Nanobody design against a DUF7674 domain-containing protein

The binder covers a largely helical surface of a DUF7674 domain-containing protein from Pseudomonadota, where a stretch rich in acidic residues adjoins a hydrophobic patch. All structures and outcomes here are computed, and nothing about binding has been measured.

Target sequence: MSTNHQDDLLAELVKIFPEFRAVWEEENEDEEFRSSSLHSVYMSFLPFVAVAHPTQKQWQLLADHLSEAVASGADRENAADTCFLEHLHQVRLNKILRPLLSKAALAYVRV

Starting nanobody sequence: DVQLVESGGGLVQPGGSLRLSCAASGRTFSNLVMGWFRQAPGKEREFVVAILGVPIIKDAVSLEGRFTISRDNAKNTVYLQINSLRPEDTAVYYCASGSLRYFLSIGRLSSVRYWGQGTLVTVSS

Numbering is sequential along each chain and follows no antibody scheme. At the start, the nanobody's CDR3 loop supplies most of the contacts, reaching from target Glu27 and Phe33 across to Met43, Pro47 and Val91. Each variant is made from and compared with the reference, the best design so far, which is initially the starting nanobody.

L104D replaces a CDR3 leucine that rests against target Met43, His87 and Gln90. Predicted affinity decreases, and the variant cannot be placed reliably on the target. A carboxylate is probably costly to bury in this partly hydrophobic spot.

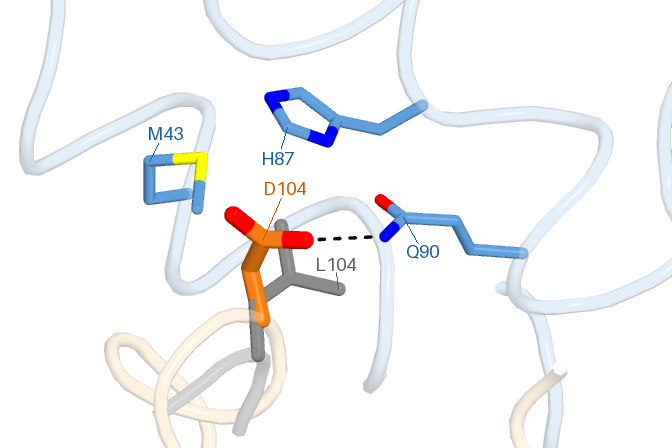
L104D beside target Met43, His87 and Gln90, with the old side chain gray, the new one orange and target residues blue. The close-ups each come from a single predicted structure, whose polar contacts are dashed; a bond that most other predictions lack is treated as absent in the text.

Y102N changes the CDR3 tyrosine lying against target Phe33. The prediction is essentially unchanged, so the reference stays. Asn102 holds no lasting contact, which suggests that the ring contact contributes little in this design.

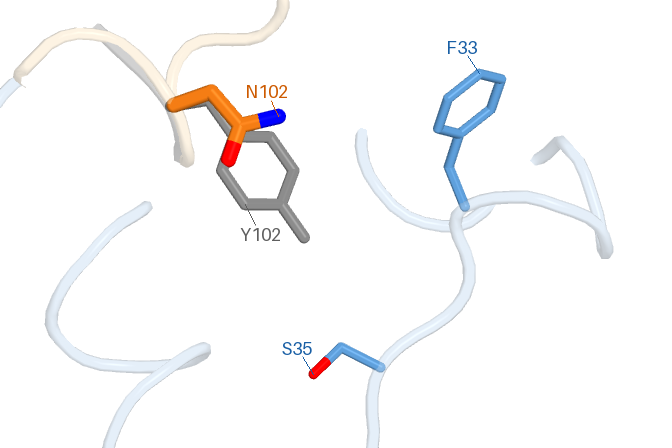
Y102N with target Phe33 and Ser35.

L104G removes the side chain that meets target Met43, His87 and Gln90. This variant comes out far behind in the prediction, with no dependable binding mode. Like aspartate, glycine gives up leucine's nonpolar packing, and it may also loosen the loop.

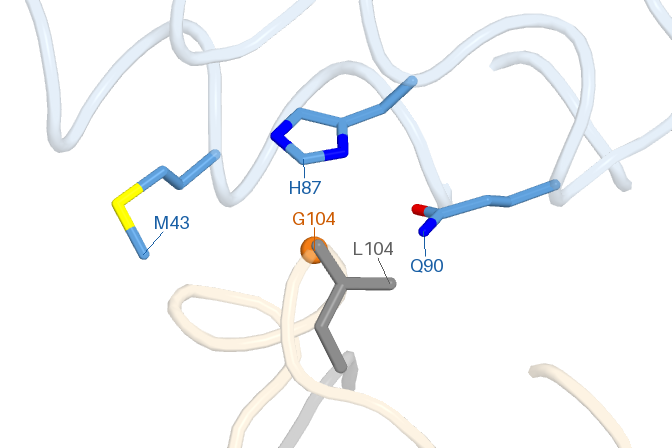
L104G with target Met43, His87 and Gln90.

R101K alters a CDR3 arginine that lies among target Trp24, Ser35, Ser40, Met43 and Ser44. It hydrogen-bonds to Asn28, Ser44 and the Phe33 backbone, while its own backbone bonds to Glu27. The replacement is expected to hurt greatly, and the modelled complex becomes uncertain. Positive charge alone seems insufficient, perhaps because lysine lacks arginine's flat, branched array of hydrogen-bond donors.

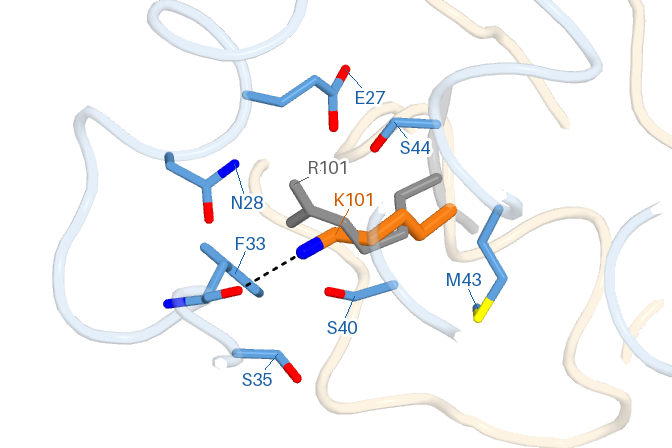
R101K with target residues including Asn28, Phe33 and Ser44.

V112L enlarges a CDR3 residue that has no regular contact with the target. Predicted affinity decreases sharply, and no clear binding arrangement emerges. Contacts do not explain this, though the valine may help support the loop's shape.

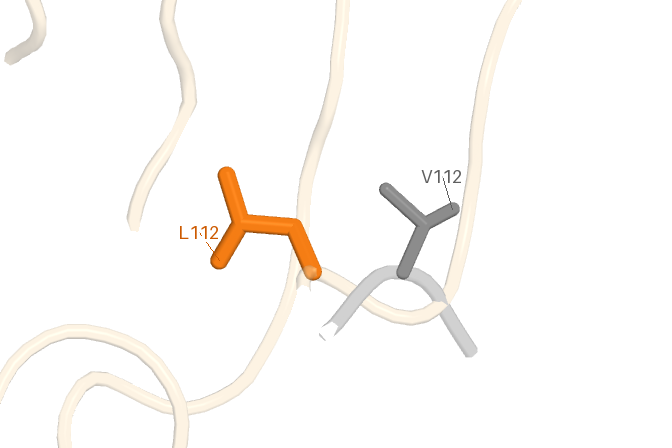
V112L, with no target residue close enough to draw.

R101N puts a short amide in place of the arginine bonded to target Asn28, Phe33 and Ser44. The variant is expected to be a much weaker binder, and its position on the target is unresolved. Asparagine can form hydrogen bonds but probably cannot span these partners.

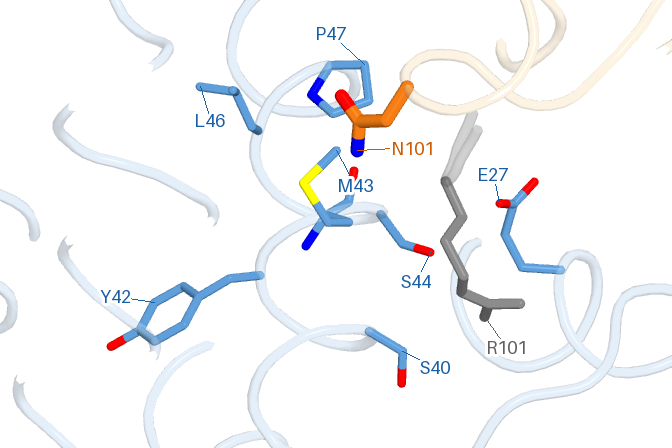
R101N laid onto the earlier design's pose, with target residues including Glu27, Ser40 and Ser44.

S30N, L100F and F103W come together. Ser30 in CDR1 grazes target Val51; in CDR3, Leu100 touches target Glu27 and Pro47, and Phe103 sits on Met43, Leu46, Pro47 and Val91. The variant comes out ahead in the prediction and becomes the reference, carrying all three replacements forward.

Asn30 remains marginal. Phe100 keeps the backbone hydrogen bond to target Glu27 and covers Val23, Pro47, Phe48 and Val51, while Trp103 trades Met43 for His87 and Gln90. Binder Ile57 gains packing and a backbone hydrogen bond with target Gln90, although Leu104 loses its packing there and Arg101 its packing against Ser44. The larger rings plausibly cover the hydrophobic patch better, but this variant cannot apportion the credit.

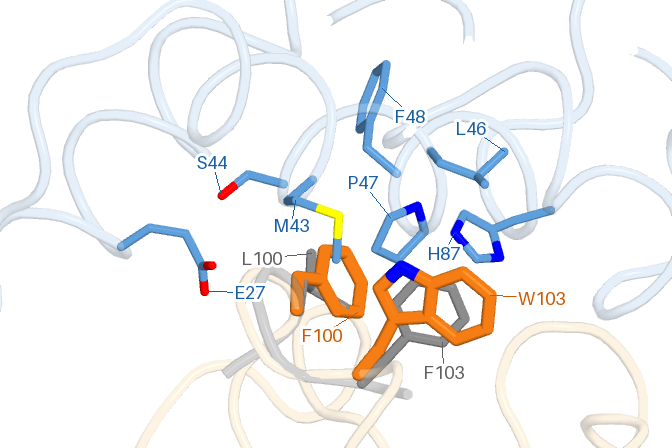
L100F and F103W with target residues including Leu46, Pro47, Phe48 and His87.

I57E changes a CDR2 residue that touches target Gln90 and Arg92 and bonds to Gln90 through its backbone. Predicted affinity stays about level, and the replacement is not kept. Glu57 loses Arg92 but retains the Gln90 contacts, so the main chain may matter more here than the side chain.

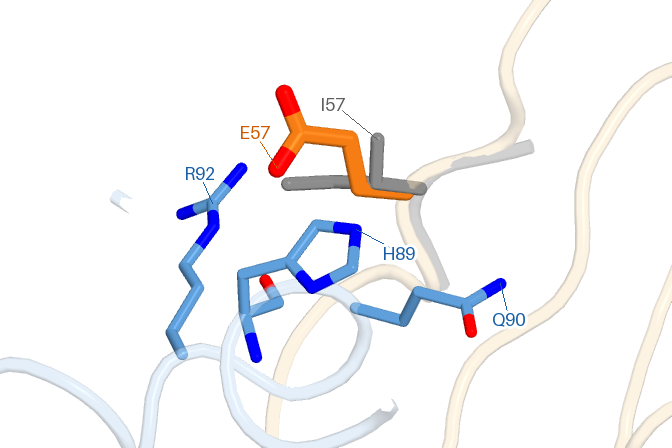
I57E with target His89, Gln90 and Arg92.

R101I replaces the arginine, which in this reference lies against target Trp24 and Glu27 and bonds to Asn28 and Ser44. The variant falls far behind in the prediction and has no well-defined placement. A likely reason is that a short, branched hydrocarbon cannot supply those side-chain hydrogen bonds.

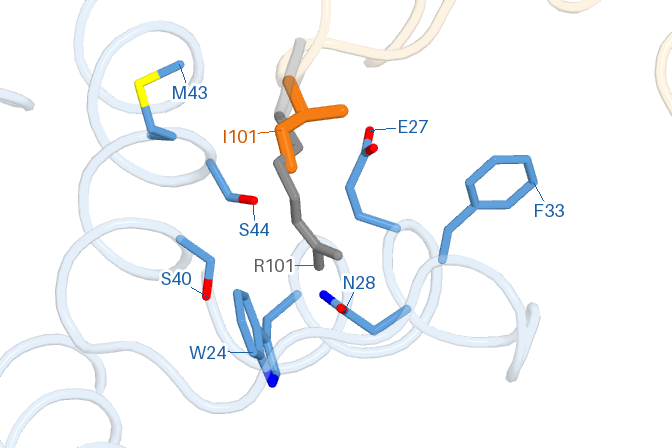
R101I with target residues including Trp24, Glu27, Asn28 and Ser44.

F100R exchanges the ring covering target Val23, Pro47, Phe48 and Val51 for a charged side chain. Predicted affinity decreases steeply. Arg100 forms a salt bridge with Glu27 and still touches Pro47, but leaves the other hydrophobic partners. Binder Trp103 gains a bond to the target Met43 backbone, while binder Val54 and Arg101 lose contact with Arg92 and Trp24, respectively. The new polar contacts apparently cannot repay the lost nonpolar burial.

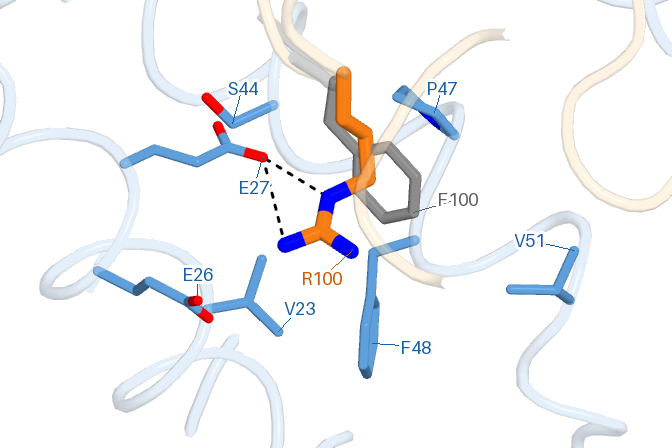
F100R with target residues including Val23, Glu27, Pro47, Phe48 and Val51.

W103F restores the starting residue where tryptophan touches target Leu46, Pro47, His87, Gln90 and Val91. This is expected to hurt. Phe103 regains Met43 but loses His87 and Gln90, and among other shifts, the main-chain pairing of binder Ile57 with target Gln90 disappears. The comparison isolates a benefit from tryptophan, probably owing to its broader ring.

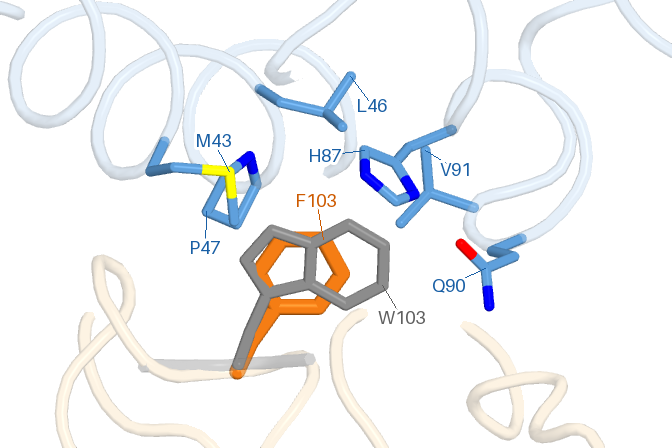
W103F with target Met43, Leu46, Pro47, His87, Gln90 and Val91.

N31K replaces a CDR1 asparagine that hydrogen-bonds to target Glu26. The result is expected to be a far weaker binder. Lys31 settles against Val23 and forms no salt bridge with Glu26. The lost bond may be part of the cost, and a nearby opposite charge does not guarantee a substitute.

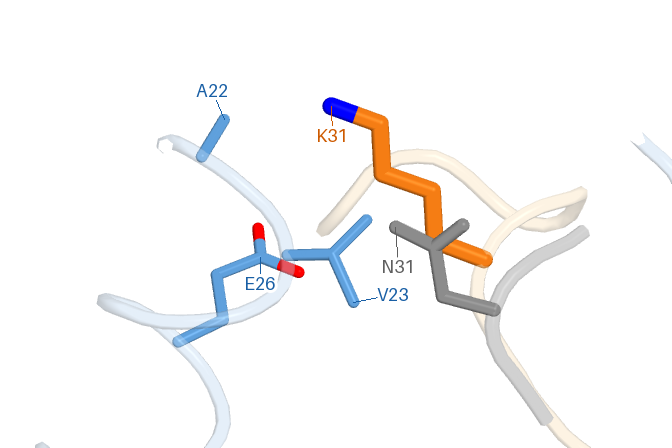
N31K with target Ala22, Val23 and Glu26.

S99Q lengthens a CDR3 residue that only brushes target Glu27. The prediction is about even, and serine stays. Gln99 bonds to the Glu27 backbone while binder Ile57 loses its main-chain pairing with target Gln90, so gain and loss may cancel.

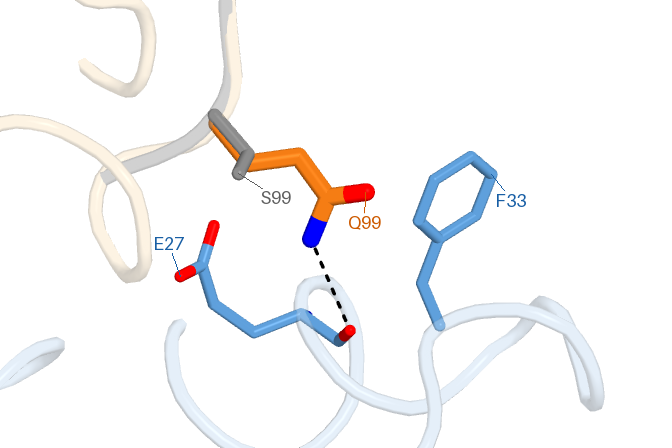
S99Q with target Glu27 and Phe33.

P55L changes a CDR2 proline in faint contact with target Gln90. Predicted affinity increases, and this variant becomes the reference. Leu55 lies against target Val91 and Arg92, taking over from binder Val54. Ile57 loses its main-chain pairing with Gln90, while binder Thr28 and Arg101 gain bonds to target Glu26 and the Glu27 backbone. Leucine may fit this edge of the patch better, and removing proline may let the loop adjust.

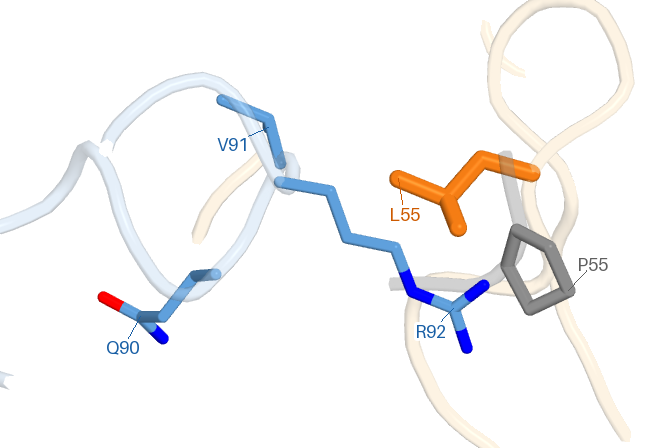
P55L with target Gln90, Val91 and Arg92.

G98A adds a methyl group at a CDR3 position with no persistent target contact. It is expected to help and joins the reference. Ala98 also stays off the target, but binder Ser99 now rests against target Glu27, and Arg101 exchanges its bond to that residue's backbone for a salt bridge. Binder Arg27 loses its bond to the target Glu26 backbone. The benefit looks indirect, perhaps from restricting the loop to a suitable shape.

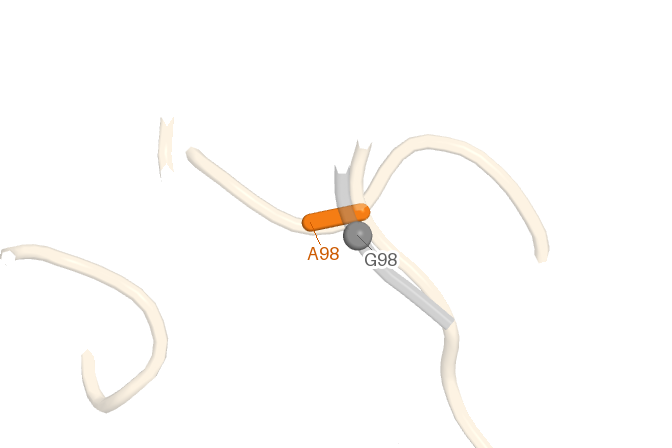
G98A, with no target residue close enough to draw.

N31R, G53Y and L104Y span all three CDRs. Asn31 now only skims target Val23 and Glu26, Gly53 grazes Val51, and Leu104 meets Met43 and His87. The combination comes out far behind in the prediction. Arg31 touches Val23 and forms a salt bridge with Glu26, Tyr53 touches Val51 and bonds to the Pro47 backbone, and Tyr104 keeps leucine's partners. However, binder Leu52 loses target Val51, and Leu55 loses Val91 and Arg92. Added bulk may displace CDR2, though no single replacement can be blamed.

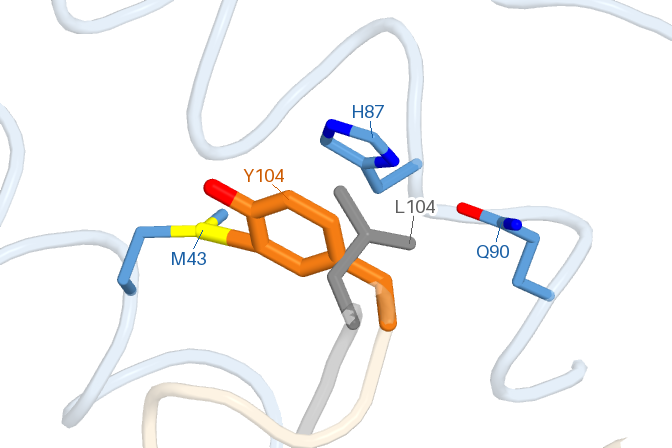
L104Y with target Met43, His87 and Gln90.

L52Y, Y102L and V112W are also made together. Leu52 in CDR2 sits on target Pro47 and Val51, Tyr102 lies against Phe33 and bonds to its backbone, and Val112 just reaches Phe33. Predicted affinity decreases greatly, leaving no trustworthy model of the complex. The earlier V112L result makes bulk at position 112 a suspect, but the effects cannot be separated.

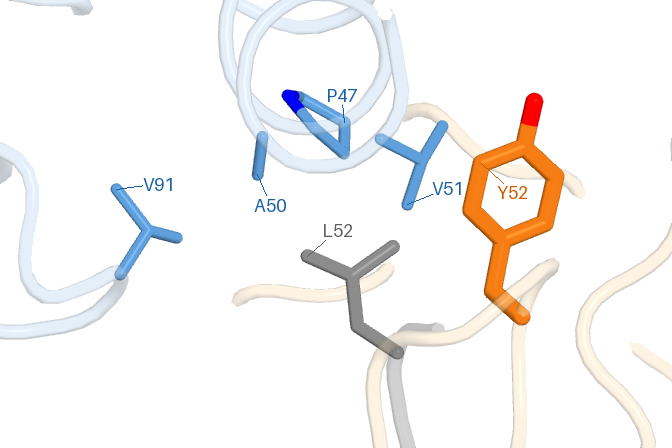
L52Y with target Pro47, Ala50, Val51 and Val91.

R101F replaces an arginine that now touches target Trp24 and Ser35, pairs with Glu27, and bonds to Asn28, Ser44 and the Phe33 backbone. The variant is expected to be a weaker binder. Phe101 rests against Ser40 and Met43 with none of those polar bonds. A flat ring may fill some of arginine's space without replacing its chemistry.

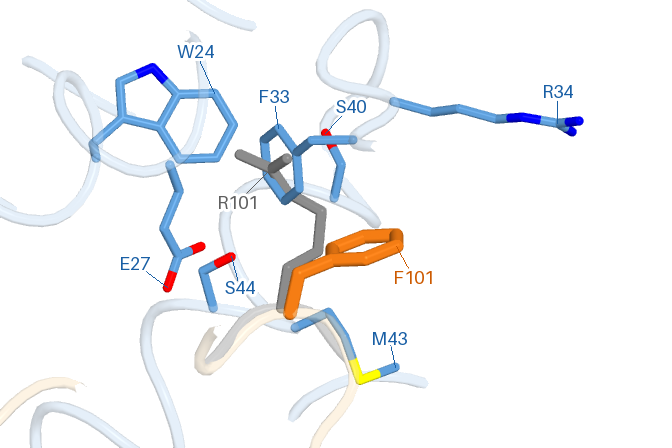
R101F with target residues including Trp24, Glu27, Ser40, Met43 and Ser44.

The best design overall carries S30N, P55L, G98A, L100F and F103W. It comes out far ahead of the starting nanobody in the prediction, and its interface is modelled with confidence.

Final nanobody sequence: DVQLVESGGGLVQPGGSLRLSCAASGRTFNNLVMGWFRQAPGKEREFVVAILGVLIIKDAVSLEGRFTISRDNAKNTVYLQINSLRPEDTAVYYCASASFRYWLSIGRLSSVRYWGQGTLVTVSS

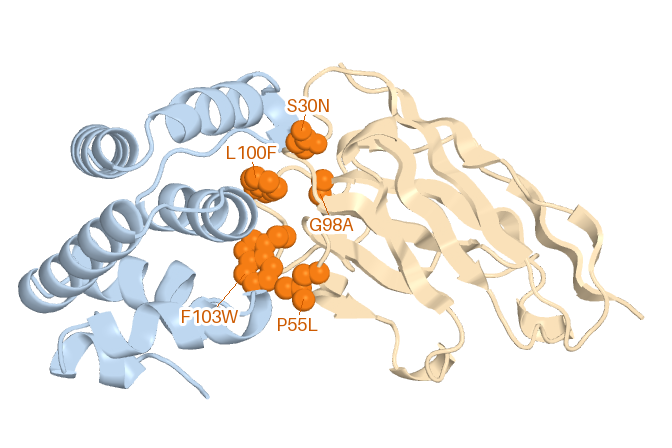
The final complex, with the target pale blue, the binder pale orange and side chains that differ from the start as orange spheres.

The predictions favor a binder whose CDR3 serves both parts of this surface. Arg101 supplies the polar network with target Glu27, Asn28, Phe33 and Ser44, and is preferred to lysine, asparagine, isoleucine and phenylalanine. Around it, large hydrophobic side chains suit the patch: Phe100 over target Val23, Pro47, Phe48 and Val51, Trp103 reaching His87 and Gln90, and Leu104 beside Met43. In CDR2, Leu52 and Leu55 extend this cover, while alanine is favored over glycine at position 98.

Binder positions 57, 99 and 102 each tolerate the one replacement tried alone, and Asn30 has no demonstrated benefit of its own. The predictions argue against arginine at 100, aspartate or glycine at 104, lysine at 31 and added bulk at 112, and against gaining a salt bridge at the expense of hydrophobic packing.